The target is the small ribosomal subunit protein eS6, with the sequence: MFKVVIGDPKTGKSYQVELKEPSSRALLGKRIGDSFDGGLVGLPGYELQITGGTDKDGFPMRPDLPGPGHHRALLSGGPGYHPRKKGERRRKRVHGNVVAEDIRQINAKIVKYGEKPVEELLKPPEEKKQPQA

The starting design is a 93-residue minibinder, with the sequence: SPELTPREWRRRIREDMREFLEAIDEGEDKMEILSRVQQLAFAWDELKELPGGLEYLTPSELRFLRVYVPYYQLMDPEEREEARRELRRVLRQ

Computed backbone of the complex, before any changes:
């Protein structure tokens, strides 16, 4: 099961959709930058682009690291690391750019809009204290 | 898409900042807190690509978005507490 966090560039709003098996298998093997059909997340006619993700341990996917799985990367700057001192590098555990079974959250943004508005197709942003299945 | 102005993006960012702080302060689970910071990261990524996108941000908002938001997932607990304190300060402005 993935949580898909969908950003809408037109409104600035974000939506969360749970994608359960077997539908979640459609995202396995895709990389950051790849697109997928919005029908998977209740947005027929839309196209979404994967912008990132988070693995089961909370580590971020990096677009510049190929493959699935974890890496200990020596980072000097860029996405996922901000050095505290000029020139500082730190080893950080990150995930490669491929969606795999150890991913729990996918970040995506809308790149093509369908006929119906997002608000009509997805539940409006709700209080997270309200239980929903 | 140029639907939102930089001023409207700033308003969205501050709303997302409040949700992020609330999630931390209420002790929500780890993945929920991370989903909130990723909502901020999305807004930051969109805003910084707009012409004049940073125009309406205060210096403290800009610093928070540049220094803490993209790196939060890589931070240790002490660094995350520092981020929480800075976020609270930014929102009081």
């Amino acid at each position: 099961m993935f949580k898909v966090v969908i950003g809408d560039p037109k409104t600035g709003k974000s939506y969360q959709v749970e994608l359960k098996e077997p539908s979640s298998r459609a995202l396995l093997g895709k990389r950051i930058g790849d697109s997928f059909d919005g029908g998977l997340v209740g947005l027929p006619g839309y196209e979404l682009q994967i912008t990132g993700g988070t693995d089961k341990d909370g580590f971020p996917m990096r677009p510049d690291l190929p493959g699935p799985g974890h890496h200990r990367a020596l980072l000097s700057g860029g996405p996922g690391y901000h050095p505290r001192k000029k020139g500082e590098r730190r080893r950080k555990r990150v995930h490669g750019n491929v969606v795999a079974e150890d991913i729990r959250q996918i970040n995506a943004k809308i790149v093509k809009y369908g006929e119906k508005p997002v608000e009509e197709l997805l539940k409006p942003p709700e209080e997270k204290k309200q239980p929903q299945a | 898409s140029p639907e939102l102005t930089p001023r409207e993006w700033r308003r969205r960012i501050r709303e997302d900042m409040r949700e992020f702080l609330e999630a931390i302060d209420e002790g929500e689970d780890k993945m929920e807190i991370l989903s909130r910071v990723q909502q901020l990261a999305f807004a930051w990524d969109e805003l910084k690509e707009l012409p004049g996108g940073l125009e309406y941000l205060t210096p403290s908002e800009l610093r928070f978005l540049r220094v803490y938001v993209p790196y939060y997932q890589l931070m240790d607990p002490e660094e995350r507490e520092e981020a929480r304190r800075e976020l609270r300060r930014v929102l009081r402005q």

The site runs across the target's strands, including V5, Q16, T54, Q105 and K109, and out to its loops around P9, G58 and G80. The binder's first helix lies by the loop containing target P9, its second crosses the strands, and the loop after its third reaches target T54, P60 and K92. Everything said here about structures and binding comes from computed predictions, not measurements. Each design is made from the best so far, the incumbent, and compared with it.

Changing W to H at position 9, in the binder's first helix, is predicted to impair binding severely. The tryptophan rests against the target's P9 and G12, whereas the histidine design cannot be placed reliably on the target. A broad aromatic ring covers proline and exposed backbone well, and the smaller, more polar histidine probably cannot do the same job.

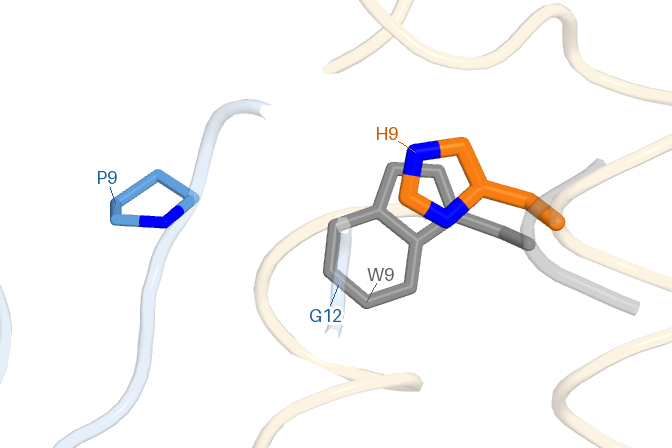
W to H at binder position 9 beside target P9 and G12, with the old side chain gray, the new one orange and target residues blue. Dashes in these pictures mark polar contacts in a single prediction; the text follows the consensus of the predictions, so the two can differ.

E to R at position 22, also in the first helix, ranks better and becomes the incumbent. Neither side chain makes a lasting contact with the target, so the contacts do not explain the gain. The charge reversal may act within the binder itself.

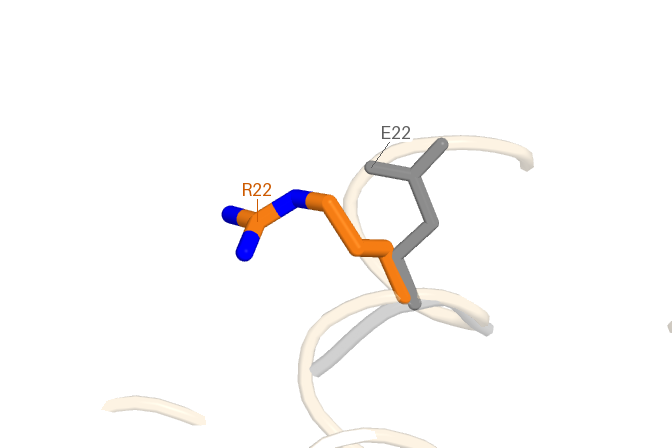
E to R at binder position 22, with no target residue near enough to draw.

With E to K at position 79, in the fourth helix, the design ranks far worse. The incumbent's glutamate only grazes target Y81, and the lysine design has no dependable docked position. That light contact explains little, but the glutamate forms salt bridges with target R84 and R90 in the starting model, so a positive charge may be unwelcome here.

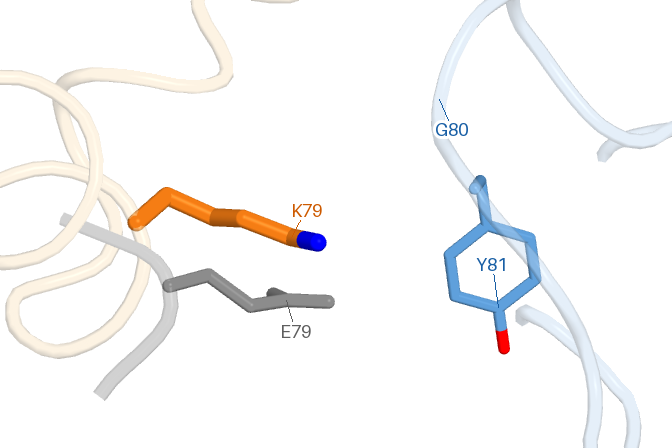
E to K at binder position 79 near target G80 and Y81, with the variant laid onto the earlier pose.

R to Y at position 12 is predicted to weaken binding. The arginine, in the first helix, lies along target G12 and K13, despite sharing the lysine's charge. Tyrosine removes that repulsion but only brushes target T11, while binder L4 gains contact with target K10. The arginine's long, flexible reach seems to be worth more than its charge costs.

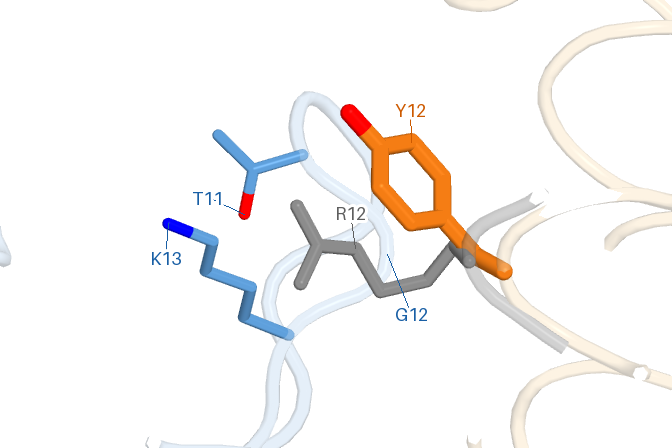
R to Y at binder position 12, with target T11, G12 and K13.

A design combining Q to D at position 73 with V to I at position 90 ranks far worse. In the binder's loop, the shorter aspartate keeps the glutamine's contact with target P60 but loses its hydrogen bond to target T54. Binder K30 and L34 also let go of target D57 and G58, despite gains at binder Q38 and L74. Position 90 stays off the interface, which makes the loop mutation the likelier cause, though it is not tested alone.

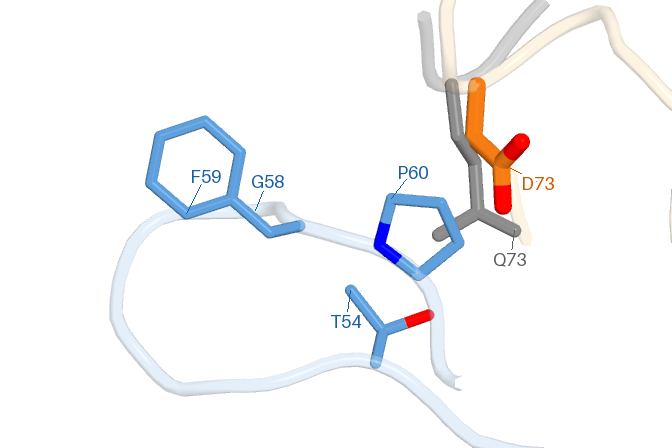
Q to D at binder position 73, with target T54, G58, F59 and P60.

Shortening E to D at position 46, in the second helix, is predicted to be tolerated, and the incumbent stays. The glutamate touches target P9 and forms a salt bridge with target K109; the aspartate sits against target G12 instead. Some nearby packing is lost, but binder Q38 and Q39 gain hydrogen bonds to target N107 and S14, which may compensate.

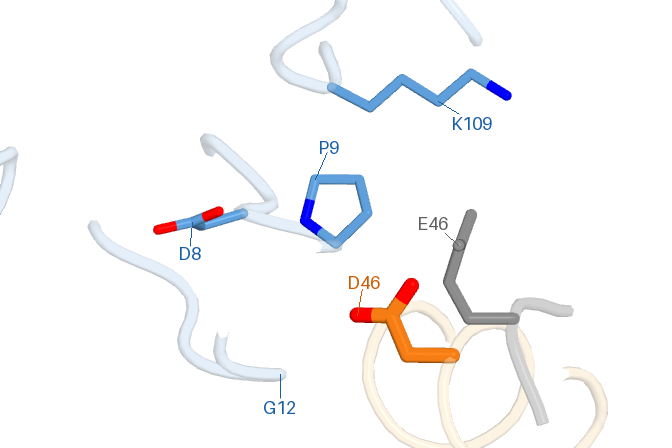
E to D at binder position 46, with target D8, P9, G12 and K109.

V to G at position 67, in the third helix, is predicted to improve binding, and this design takes over as incumbent. The valine leans on target P79, whereas the glycine makes a backbone-to-backbone hydrogen bond with target G80. Binder L74 gains contact with target L75 as binder Y71 leaves target P79. Glycine usually costs a helix some stability, but here removing the side chain plausibly lets the backbones approach.

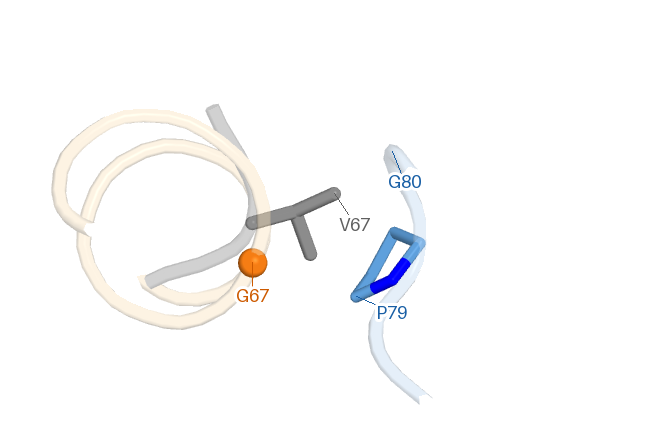
V to G at binder position 67, with target P79 and G80.

Q to E at position 39 leaves the ranking about level and is not carried forward. Both side chains lie against target S14 from the second helix. The glutamate adds a hydrogen bond to target Q16, while binder L74 loses target L75. This polar patch appears to accept either an amide or an acid of the same length.

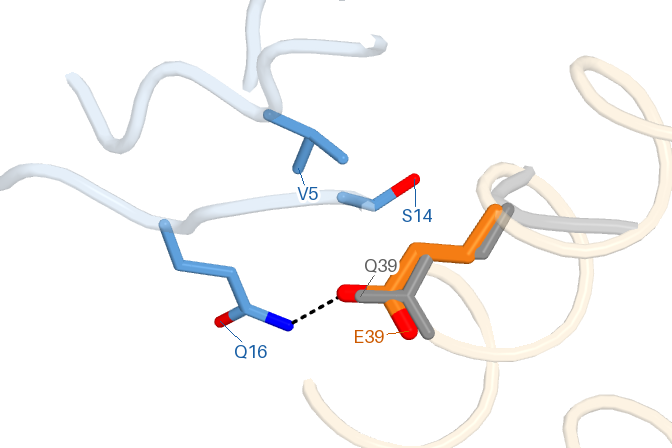
Q to E at binder position 39, with target V5, S14 and Q16.

The design with D to Q at position 76 is predicted to bind worse. The aspartate, in a binder loop, only skims target R90, and the glutamine only skims target K92. However, binder L74 loses its packing against that lysine. Either this disturbance or the removal of a negative charge beside basic residues could account for the decline.

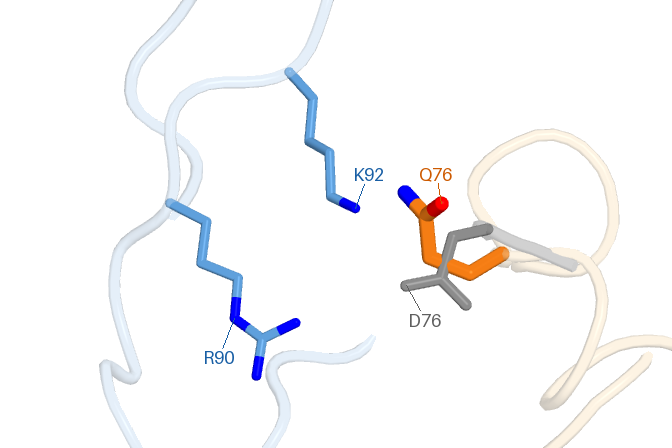
D to Q at binder position 76, with target R90 and K92.

Together, G to L at position 67 and E to S at position 79 are predicted to be very damaging. Leucine trades the backbone hydrogen bond to target G80 for contact with target P79, much as valine had. Serine gives up the salt bridge that the glutamate makes with target R90 in this incumbent, and merely brushes target G80, Y81 and H82. Binder S35 loses its hydrogen bond to target Q16, and binder L74 its packing against target K92. Either mutation could be responsible.

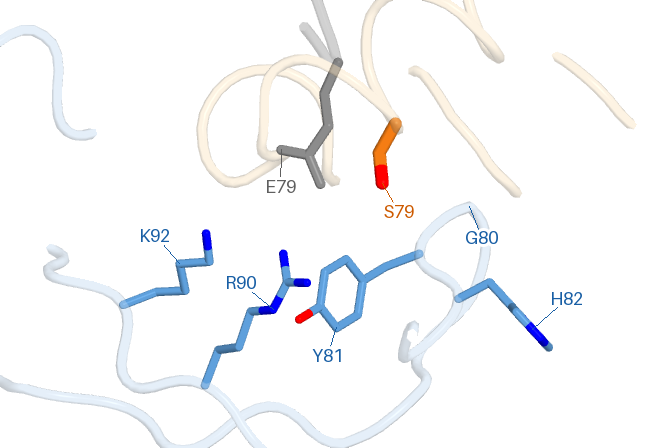
E to S at binder position 79, with target G80, Y81, H82, R90 and K92.

Pairing F to Y at position 42 with E to K at position 82 ranks far worse. From the second helix, the phenylalanine covers target G7, D8, P9 and K109; tyrosine retains only G7 and K109, perhaps because its hydroxyl fits poorly. In the fourth helix, the lysine loses the glutamate's faint contact with target P79 and H82. Binder E46 also leaves target P9, and binder E79 loses its salt bridge. The added hydroxyl and the charge reversal cannot be judged separately.

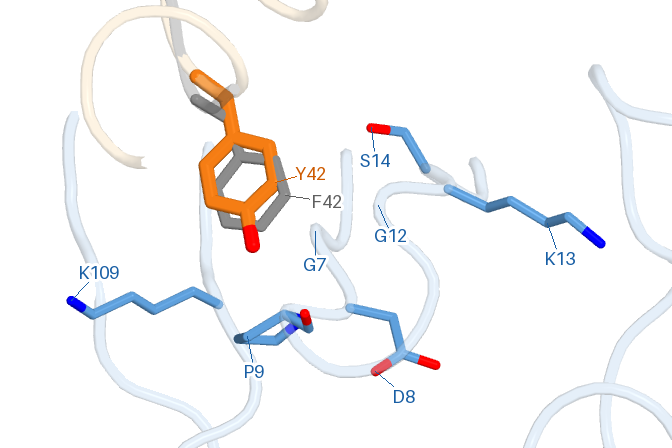
F to Y at binder position 42, with target G7, D8, P9, G12, K13, S14 and K109.

M to Y at position 31, combined with E to S at position 79, is predicted to weaken binding greatly. The flexible methionine of the second helix fits against target T54 and Q105, while the stiffer tyrosine turns to target R104 and hydrogen-bonds to the backbone of target K56. Binder S35 switches its hydrogen bond from target Q16 to Q105. Serine 79 again forfeits the bridge to target R90. Its presence in both poorly ranked pairs raises suspicion without isolating its effect.

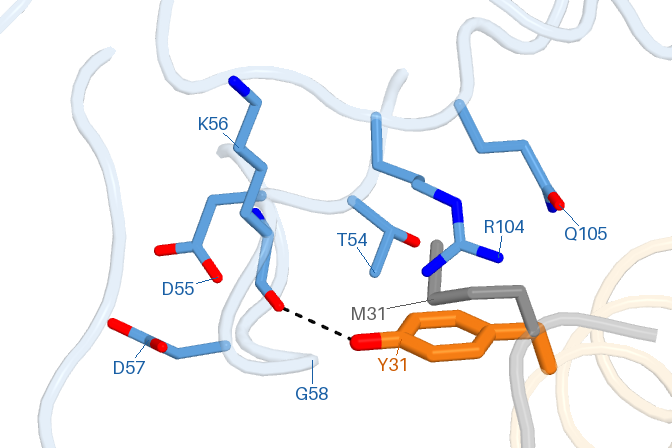
M to Y at binder position 31, with target T54 through G58, R104 and Q105.

L to Y at position 34 with S to A at position 35 is predicted to strengthen binding, and both pass into the new incumbent. Tyrosine lies against target G58, as leucine did. Alanine gives up the serine's hydrogen bond to target Q16 and sits lightly by target K3, V5, Q16 and Q105, while binder M31 gains a backbone hydrogen bond to Q105. A ring suits an exposed glycine and alanine favors helices, so either may help the second helix settle.

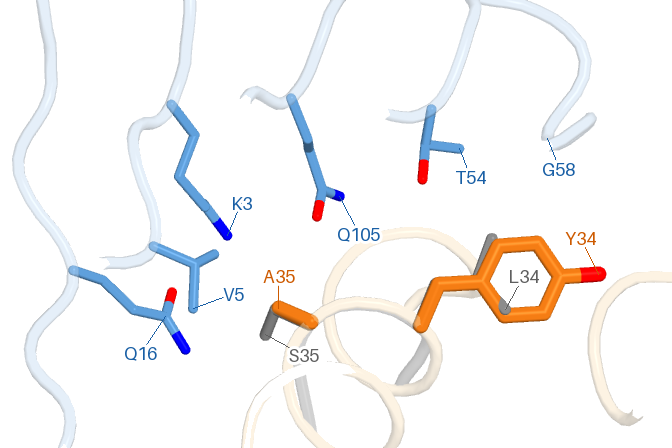
L to Y at binder position 34 and S to A at position 35, with target K3, V5, Q16, T54, G58 and Q105.

E to F at position 79 is predicted to impair binding heavily. The glutamate now sits near the like-charged target E88, and phenylalanine replaces that with packing against target H82. But the binder shifts: its Y34 and G67 gain contacts, while its Q73 loses hydrogen bonds to target T54 and G58, and its L74 leaves target P60. The new packing seems a poor exchange for the loop's hold.

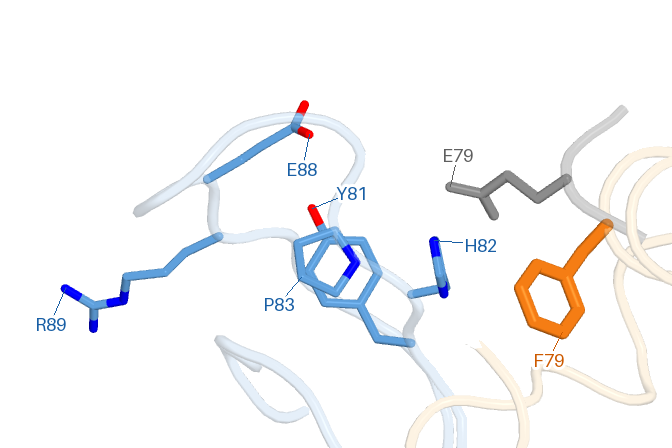
E to F at binder position 79, with target Y81, H82, P83, E88 and R89.

On its own, F to L at position 42 ranks far worse. Leucine abandons target G7, D8, P9 and K109 for target V5 and T51, and binder K30 loses its hydrogen bond to the backbone of target D57. Being hydrophobic is apparently not enough here. Taken with the tyrosine design, this suggests a preference for a flat, unsubstituted ring.

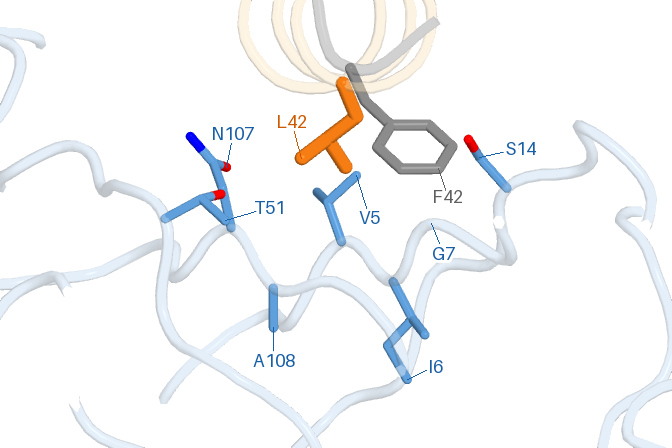
F to L at binder position 42, with target V5, I6, G7, S14, T51, N107 and A108.

E to D at position 79 is predicted to be tolerated, leaving the incumbent in place. The aspartate no longer sits close to target E88 and just grazes target G80 and H82, while binder Q39 gains a hydrogen bond to target Q16. With so little direct contact, the retained negative charge is probably what matters.

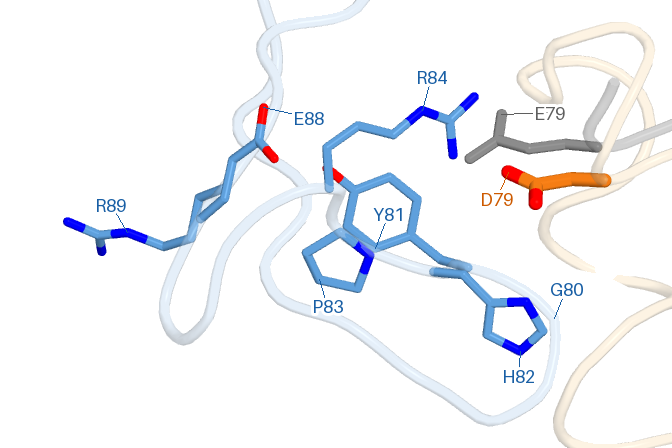
E to D at binder position 79, with target G80 through R84, E88 and R89.

Made on the present incumbent, E to K at position 79 is again predicted to bind far worse. Lysine swaps the like-charge encounter with target E88 for one with target R84, and the binder moves. Its A35, Y72 and M75 find new contacts, but its K30, E46 and Q73 lose their holds on target D57, P9 and T54. Across the variants at this position, the likeliest reading is that this largely basic stretch of the target favors an acid.

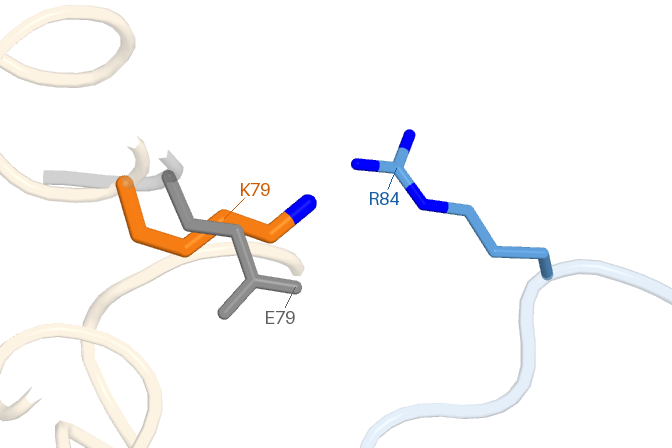
E to K at binder position 79 near target R84, with the old binder laid onto the new pose.

The best design overall carries E to R at position 22, L to Y at position 34, S to A at position 35 and V to G at position 67. It ranks far better than the start, and its interface is predicted with confidence.

Its sequence is: SPELTPREWRRRIREDMREFLRAIDEGEDKMEIYARVQQLAFAWDELKELPGGLEYLTPSELRFLRGYVPYYQLMDPEEREEARRELRRVLRQ

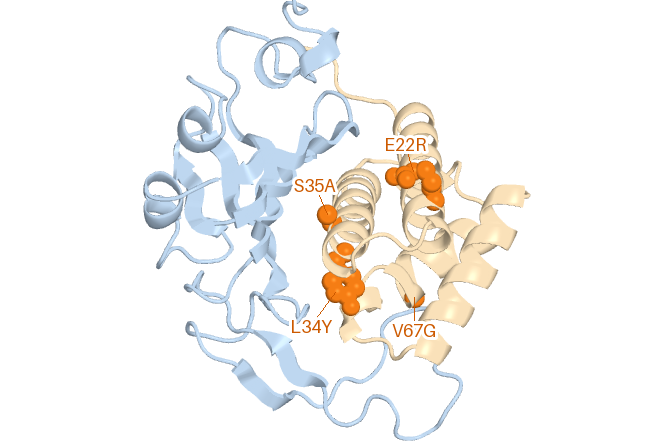
The final complex, with the target pale blue, the binder pale orange and side chains that differ from the start as orange spheres.

The predictions favor a binder that covers the target's stretch from G7 to K13 with a large aromatic at position 9, a long arginine at 12 and phenylalanine at 42. Along the second helix, they favor keeping M31 against target T54 and Q105, with tyrosine at 34 and alanine at 35 supported as a pair. Binder positions 39 and 46 accept conservative polar changes. In the binder's loop, Q73 supplies hydrogen bonds to target T54 and G58, and L74 supplies hydrophobic contact with target P60, L75, K92 and V94.

Glycine is favored at binder position 67, although its hydrogen bond is not evident in the final model, and arginine is favored at 22 for reasons the contacts leave open. Acids are preferred at binder positions 76 and 79, near the target's arginines and lysines. The changes to avoid, by these predictions, are smaller side chains at 9 and 42, a positive or bulky hydrophobic residue at 79, and mutations that pull Q73 and L74 away from the target.